Q: What are the two sequences?

A: The target is Cmr5, a type III-B CRISPR-associated protein from Pseudomonadota: MQTLQQLRAKHALQKVQELVPLREGDKHKARASELPFMIHANGLGQAAAFFRSKDKDGYPEVYAVLDSWLRSEGRPFSGKPDLLTAITTCDMHTYRLAQAEAMHYMDWVKKFAKAYL

The starting binder is a nanobody, numbered sequentially along its chain: QVQLVESGGGLVQAGGSLRLSCAASGRTSDIDTMAWFRQAPGKEREFVAAVGRRGNTNYADSVKGRFTISRDNAKNTVFLQMNSLKPEDTAVYYCAARLYFSRRLSEDYFQYWGQGTQVTVSS

Here is the predicted structure of the unmutated complex.
């Protein structure tokens, strides 16, 4: 039995380690710092849409990291086909839970990106 | 972690057909795109076909109209139906996967690879 913080950290570490072989560490670190800032400043929907609109420079990989967590079992978007579909079809309560959860999770991703990338 | 295992390769005469399969295991719910690449002797590995999470497909010009890629998300399996085979299609065929969206189709944008299956087309 693990705490929610341990589950966030475990998932984030695995996802960050999967980025190492891509050899784009500087870009991944930058995007991992930018995404939580954009969620705080502009909200989850705008931040996710912006990241999804890019096809290089670490945006797709970091979008996928957050997407993976929020759709995992027990998380706000469990069972949804992708992050943007979940964001545009969920109710306000679920949206607010997902945004808060994204901030908690991305803090781990940012820290592990600095440590390992 | 994602593991990929190809099957279905073999020897076939020109004009014939062959169906390749690639089974994915591990963290398969994270897979965004599955693809086939091939490498002929003495050549660089080249893109053949890809299919995304929503069923969108892409094909190399050299195989359009002859090859069809499809994906069974429930079984985490991708297929390549190869019709009207030519000797030029002779190669080791590799299954590949990535966990993120991209419009790019070069091998550098794929994270996981199978060991390959030989396809030989005799004239």
């Amino acid at each position: 039995m693990q705490t929610l913080q341990q589950l966030r950290a475990k998932h984030a570490l695995q996802k960050v380690q999967e980025l190492v072989p891509l050899r784009e560490g500087d870009k991944h670190k930058a995007r991992a710092s930018e995404l939580p800032f954009m969620i705080h400043a502009n909200g989850l929907g705008q931040a996710a849409a912006f990241f999804r609109s890019k096809d290089k420079d670490g945006y797709p990989e970091v979008y996928a990291v957050l997407d993976s967590w929020l759709r995992s079992e027990g998380r706000p978007f469990s069972g949804k086909p992708d992050l943007l579909t979940a964001i545009t079809t969920c109710d306000m309560h679920t949206y607010r839970l997902a945004q808060a959860e994204a901030m908690h999770y991305m803090d781990w991703v940012k820290k592990f990106a600095k440590a390992y990338l | 972690q994602v593991q990929l295992v190809e099957s279905g390769g073999g020897l076939v005469q020109a004009g014939g057909s062959l169906r390749l399969s690639c089974a994915a295991s591990g963290r398969t719910s994270d897979i965004d795109t599955m693809a086939w690449f091939r490498q002929a002797p003495g050549k660089e590995r080249e893109f053949v076909a890809a299919v995304g999470r929503r069923g969108n497909t892409n094909y190399a010009d050299s195989v359009k109209g002859r090859f069809t890629i499809s994906r069974d998300n429930a079984k985490n399996t991708v297929f390549l139906q190869m019709n009207s085979l030519k000797p030029e299609d002779t190669a080791v065929y590799y299954c590949a996967a990535r966990l993120y969206f991209s419009r790019r189709l070069s091998e550098d944008y794929f994270q996981y690879w199978g060991q390959g299956t030989q396809v030989t087309v005799s004239s």

Q: Where does it sit?

A: On a largely helical, charged surface. In the binder's CDR1, Arg27 and Asp30 reach the target's His11, Gln14, Lys15 and Ser68. In CDR2, Arg53 and Arg54 pair with the target's Asp67 and Asp82, while CDR3 meets its Arg52, Asp55, Pro60 and Glu61. All structures and outcomes here are computed, with no experiment behind them. Each mutant is built on and compared with the incumbent, the best design so far.

Q: Is predicted binding gained or reduced with Asp30Thr/Ser102Ala?

A: Greatly reduced, with no reliable pose. Asp30 has a salt bridge to the target's Lys15 and a hydrogen bond to Ser68, whereas Ser102 in CDR3 only grazes the target's Asp55. Losing the charge is the likelier cause, though the substitutions aren't separated.

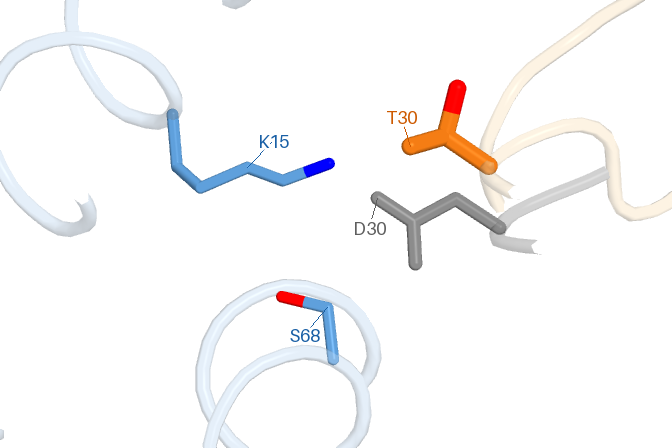
Asp30Thr beside the target's Lys15 and Ser68, with the old side chain gray, the new one orange and target residues blue. In every panel, a dashed line is a polar contact in that particular model; only those that persist from model to model count as bonds in the text.

Q: What does Arg54Gly/Phe101Gly do to predicted binding?

A: It weakens it sharply, leaving no dependable pose. Glycines cannot supply Arg54's salt bridge to the target's Asp82, its hydrogen bond to Thr85, or Phe101's packing against the target's Arg52. They may also loosen both loops.

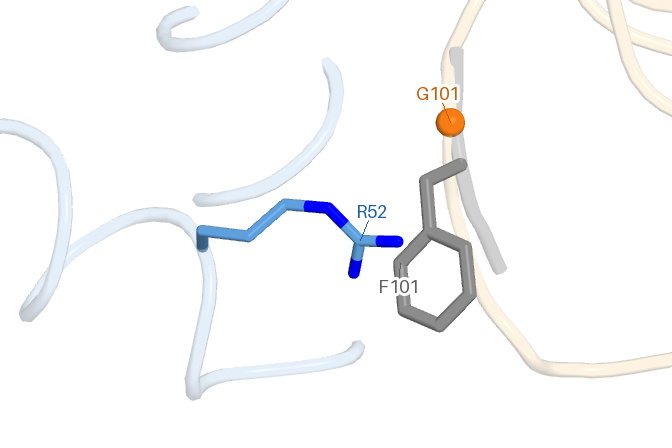
Phe101Gly beside the target's Arg52.

Q: If Tyr100Phe went into the binder, would the modelled complex be more or less stable?

A: More stable, so it becomes the incumbent. This CDR3 ring still lies against the target's Pro60 and Glu61 and now reaches Leu22, a greasy neighbor that probably suits a ring without a hydroxyl. Elsewhere, the binder's Ser102 and Arg103 backbone gain hydrogen bonds to the target's Asp55, and Gln111 gains one to the target's Glu18 backbone. The Arg53 and Arg103 salt bridges and Asp30's bond to Ser68 disappear.

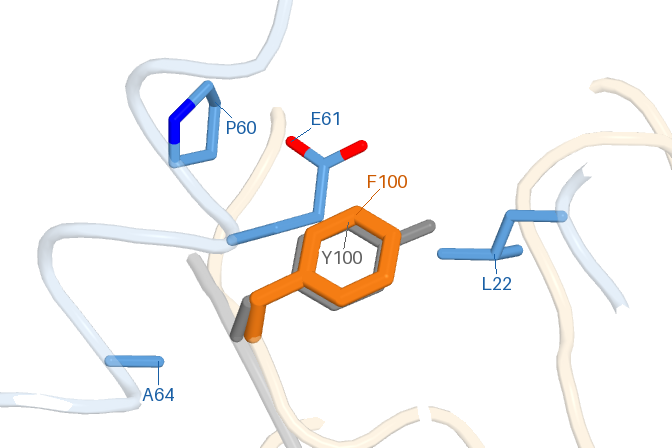
Tyr100Phe among the target's Leu22, Pro60, Glu61 and Ala64.

Q: Evaluate Arg104Tyr: is the prediction a better binder, a worse one, or equivalent?

A: A worse binder. Arg104 in CDR3, despite the like charge of the target's Lys56, packs against it and Asp55 and hydrogen-bonds to Asp55's backbone. Tyrosine keeps only the Asp55 packing. The binder's Arg103 regains its salt bridge, but its backbone and Ser102 lose their bonds to Asp55, apparently a poor trade here.

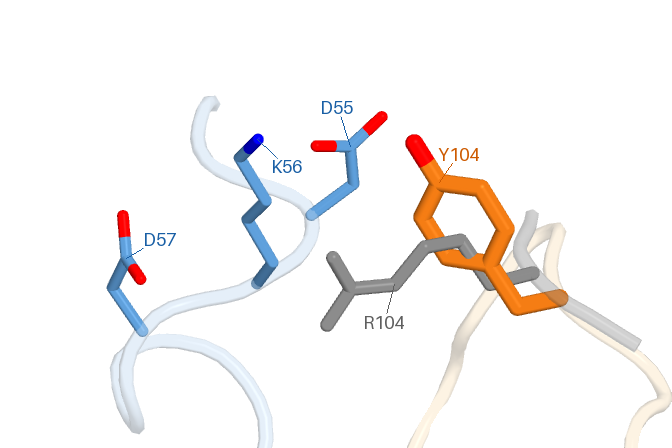
Arg104Tyr beside the target's Asp55, Lys56 and Asp57.

Q: Does Phe100Tyr/Tyr112His gain or lose binding in the prediction?

A: It loses a great deal, and no convincing pose emerges. The hydroxyl returns beside the target's Leu22, while Tyr112 in CDR3, which only brushes the target's Glu18, shrinks. The starting design docks with Tyr100, so histidine may add harm of its own.

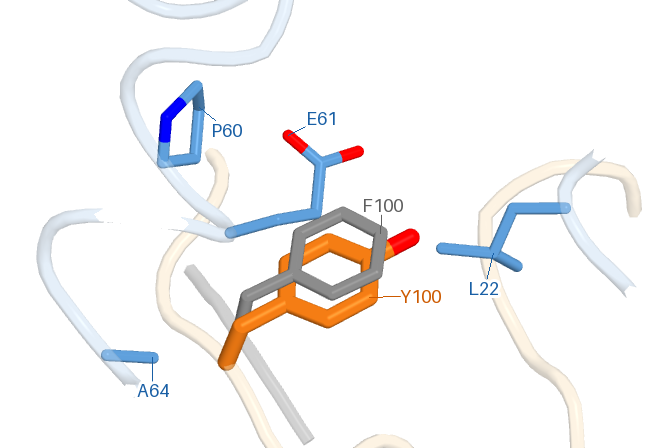
Phe100Tyr among the target's Leu22, Pro60, Glu61 and Ala64.

Q: What is Arg53Trp expected to do to binding?

A: Weaken it severely, with no trustworthy pose. The incumbent's Arg53 merely sits near the target's like-charged Arg71, so its contacts don't explain this. A bulky, rigid indole may not fit there.

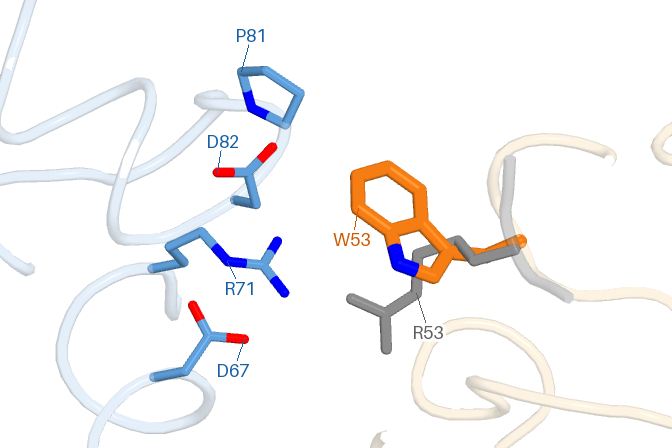
Arg53Trp near the target's Asp67, Arg71, Pro81 and Asp82.

Q: With Asp30Ser, would the predicted complex be more or less stable?

A: Less stable. Serine escapes the like charge of the target's Glu18 but gives up the Lys15 salt bridge and makes no lasting contact, suggesting that the bridge outweighs the repulsion. The binder's Ser102 and Arg104 also lose hydrogen bonds to the target's Asp55, though Arg103 regains its salt bridge.

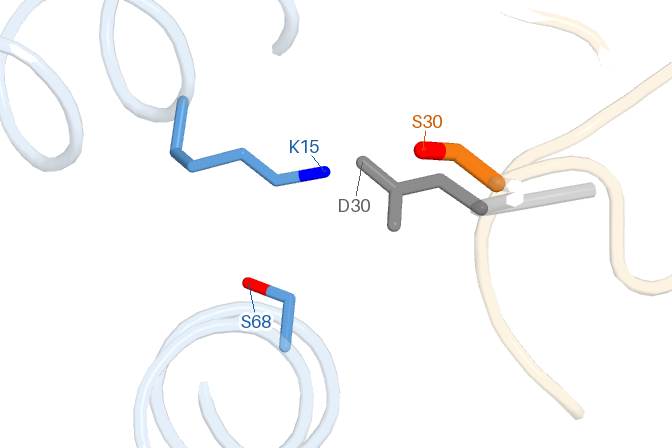
Asp30Ser beside the target's Lys15 and Ser68.

Q: Is Arg103Val/Arg104Asp predicted to be better, worse, or equivalent?

A: Far worse, without a credible pose. Both arginines hydrogen-bond with the target's Asp55, Arg103 through its backbone. Removing their positive charges and adding a negative one plausibly sets this loop against that acid.

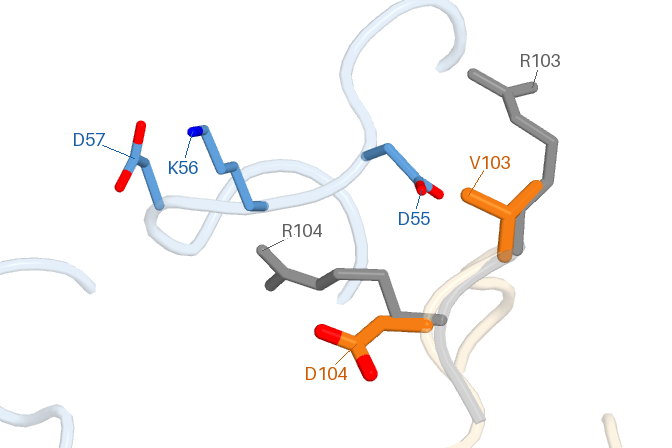
Arg103Val/Arg104Asp overlaid on the incumbent's pose, with the target's Asp55, Lys56 and Asp57.

Q: Is predicted binding gained or reduced with Leu99Tyr/Arg104Tyr/Ser106Asp?

A: Gained, by a large margin, and all three substitutions carry forward. Leu99 in CDR3 touches only the target's Glu18. Tyrosine spreads across Lys15, Glu18, Leu19, Ala64 and Val65 and hydrogen-bonds to the Lys15 backbone. Tyr104 rests against the target's Asp55 and Lys56, and position 106 makes no lasting contact either way. The binder's Tyr112 now packs against Glu18, and Arg103's salt bridge replaces the bonds from its backbone and Ser102 to Asp55. Since Arg104Tyr alone does worse, Tyr99 is the likeliest contributor, but no mutant isolates this substitution.

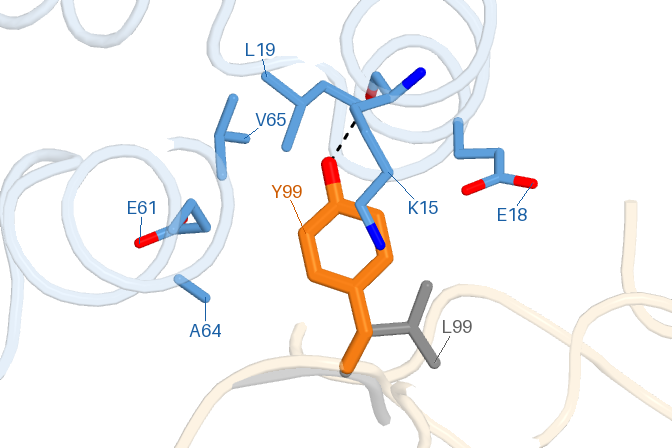
Leu99Tyr among the target's Lys15, Glu18, Leu19, Glu61, Ala64 and Val65.

Q: What does Tyr99Pro do to modelled binding?

A: It weakens it drastically, and the pose becomes uncertain. Proline can neither span the target's surface from Lys15 to Val65 nor donate tyrosine's hydrogen bond, and it may distort CDR3.

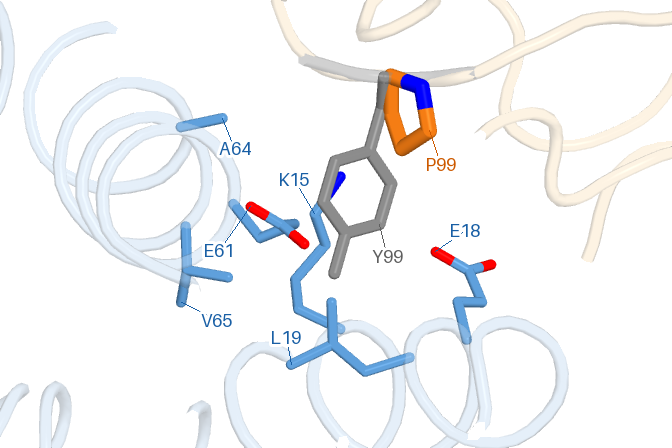
Tyr99Pro overlaid on the incumbent's pose, with the target's Lys15, Glu18, Leu19, Glu61, Ala64 and Val65.

Q: If Arg27Phe went in, would the computed complex be more or less stable?

A: Less stable. Arg27 leans on the target's Gln14, although close to the positive Lys15. Phenylalanine removes the like charge but finds no steady partner, so this edge seems to prefer a flexible polar side chain.

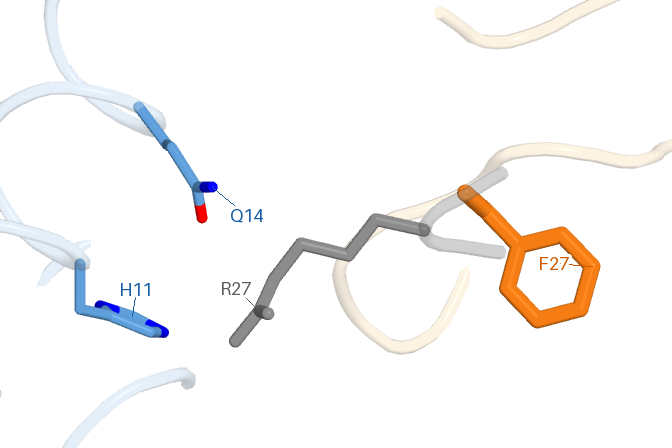
Arg27Phe beside the target's His11 and Gln14.

Q: Evaluate Tyr112His alone: predicted better, worse, or equivalent?

A: Much worse, with no reliable pose. The incumbent's Tyr112 both packs against and hydrogen-bonds to the target's Glu18. The shorter histidine probably cannot do both jobs, which could also bear on the earlier Phe100Tyr/Tyr112His result.

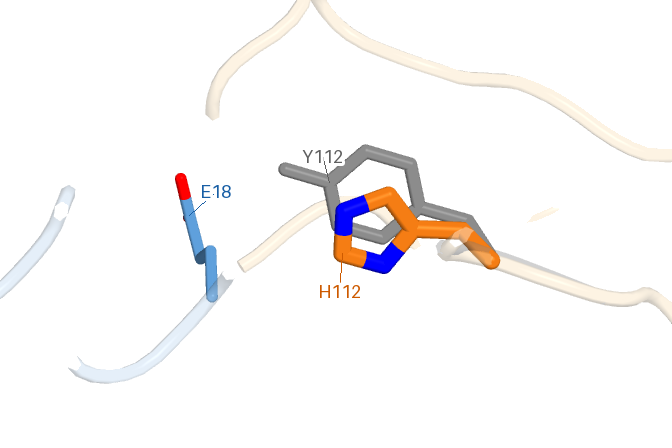
Tyr112His overlaid on the incumbent's pose, with the target's Glu18.

Q: Is predicted binding gained or reduced with Tyr109Thr?

A: Neither; it's about the same, and the incumbent stays. Either residue at this CDR3 position only skims the target's Leu22, so the ring seems dispensable. The binder's Ser102 picks up a hydrogen bond to the target's Asp55 backbone without notable benefit.

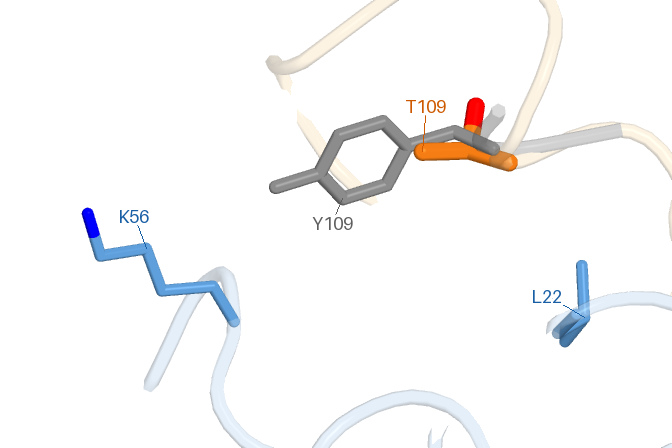
Tyr109Thr near the target's Leu22 and Lys56.

Q: What does Asp30Glu do to predicted binding?

A: It weakens it greatly. The salt bridge to the target's Lys15 survives, but the longer acid lies near the target's Glu18, and the binder's Tyr99 loses touch with Leu19. Length seems to matter as well as charge, though these shifts don't fully explain so large a drop.

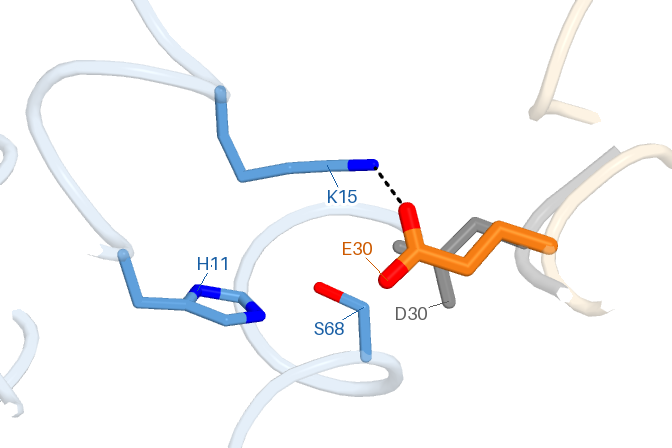
Asp30Glu beside the target's His11, Lys15 and Ser68.

Q: With Arg27Gln/Asp108Asn, would the modelled complex be more or less stable?

A: More stable, making this the incumbent. Gln27 hydrogen-bonds to the target's Gln14 and no longer holds a positive charge near Lys15. Position 108 in CDR3 only grazes the target's Leu22 before and after. The contacts point toward Gln27, but the substitutions share the credit.

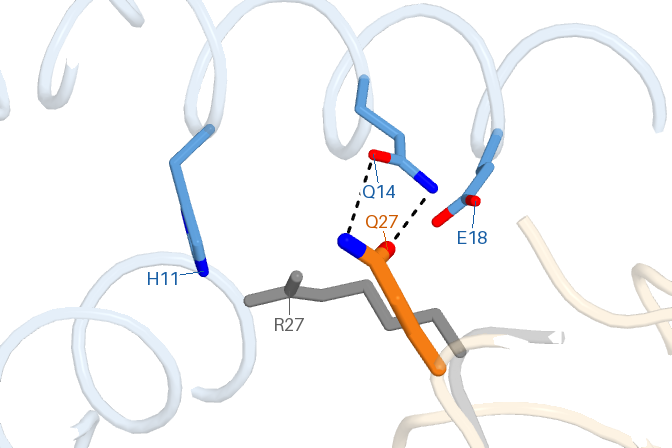
Arg27Gln beside the target's His11, Gln14 and Glu18.

Q: Evaluate Phe101Arg/Arg103Tyr/Tyr104Gly: predicted better, worse, or equivalent?

A: Far worse. Phe101 by now only brushes the target's Arg52 and Pro60. Arg101 hydrogen-bonds to the backbone of the target's Arg52 and Lys54, but brings like charges together. Tyr103 swaps the Asp55 salt bridge for a hydrogen bond, and Gly104 abandons the packing on Asp55 and Lys56. The binder's Gln1 and Gln111 rearrange their contacts, while Tyr99 slips off the target's Leu19 and Phe100 off Pro60. The new contacts apparently cannot offset these losses.

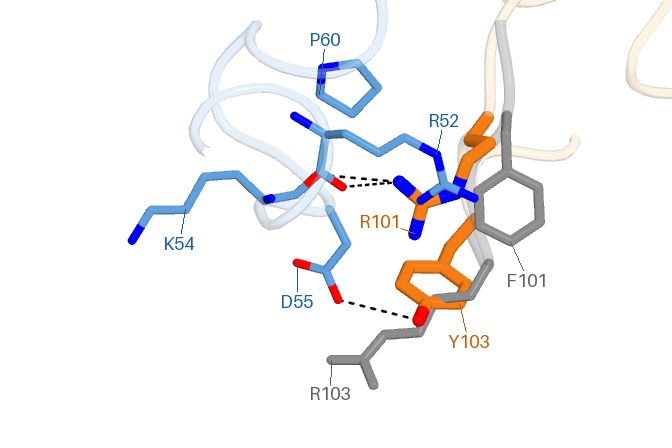
Phe101Arg/Arg103Tyr near the target's Arg52, Lys54, Asp55 and Pro60.

Q: Is predicted binding gained or reduced with Tyr99Arg/Phe100Leu/Arg103Lys?

A: Heavily reduced, with no dependable pose. Arginine brings charge to the patch around the target's Leu19 and Val65, leucine offers less surface to Leu22 and Pro60, and lysine may pair differently with Asp55. Any of these could contribute.

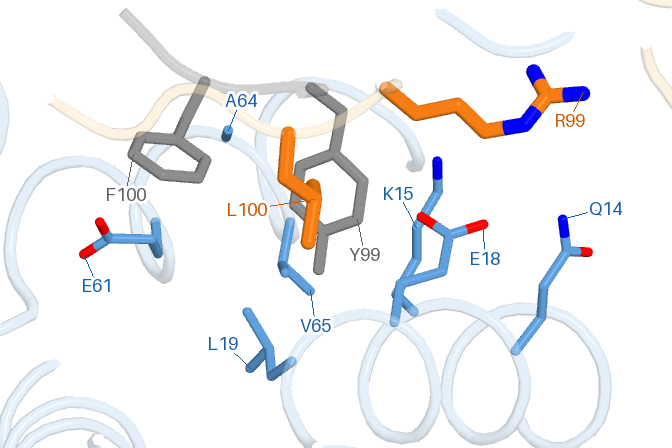
Tyr99Arg/Phe100Leu among the target's Gln14, Lys15, Glu18, Leu19, Glu61, Ala64 and Val65.

Q: What is Phe100Gly expected to do to binding?

A: Weaken it sharply, leaving the pose unresolved. Glycine has no side chain to cover the target's Leu22, Pro60 and Glu61, which suggests that the ring is an anchor.

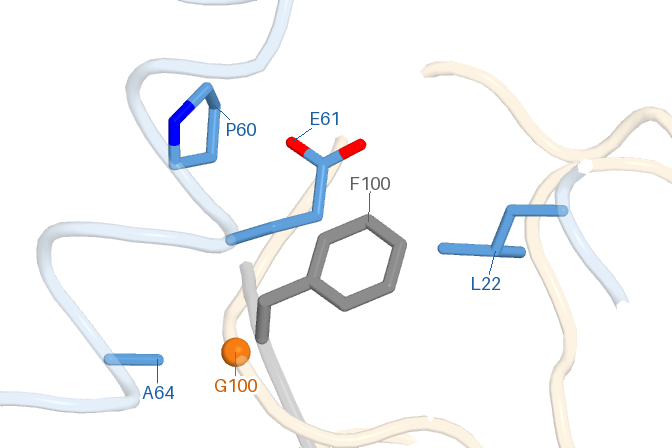
Phe100Gly overlaid on the incumbent's pose, with the target's Leu22, Pro60, Glu61 and Ala64.

Q: Which design comes out best overall?

A: The one carrying Arg27Gln/Leu99Tyr/Tyr100Phe/Arg104Tyr/Ser106Asp/Asp108Asn, with a confidently modelled interface and far better predicted binding than the start: QVQLVESGGGLVQAGGSLRLSCAASGQTSDIDTMAWFRQAPGKEREFVAAVGRRGNTNYADSVKGRFTISRDNAKNTVFLQMNSLKPEDTAVYYCAARYFFSRYLDENYFQYWGQGTQVTVSS

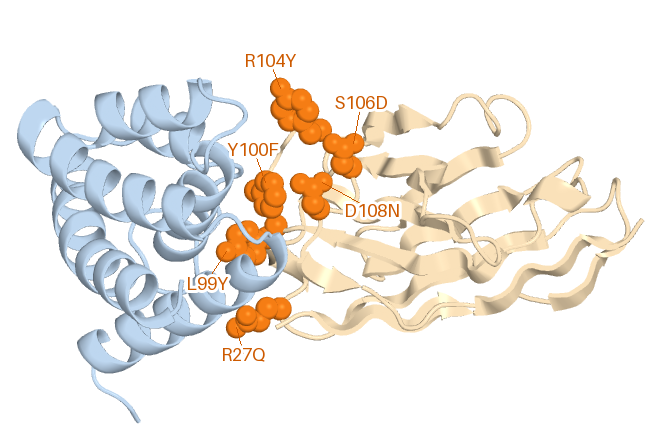
The whole final complex, target pale blue and binder pale orange, with side chains that differ from the start as orange spheres.

Q: What does this target want from a binder?

A: The predictions favor two neighboring CDR3 rings: Tyr99 over the target's Leu19, Ala64 and Val65, bonded to the Lys15 backbone, and Phe100 against Leu22, Pro60 and Glu61. Around them, they favor a short acid at binder position 30 for the target's Lys15, Tyr112 for its Glu18, and a neutral polar Gln27 for its Gln14. The best design also meets the target's Asp55 and Lys56 with Arg103 and Tyr104, although that tyrosine helps nothing when introduced alone. Position 109 tolerates a smaller residue.

The predictions disfavor stripping either central ring, restoring the hydroxyl at 100, lengthening or neutralizing Asp30, and placing histidine at 112, phenylalanine at 27 or tryptophan at 53. Mutants that remove Arg103 also fare badly, though always alongside other substitutions.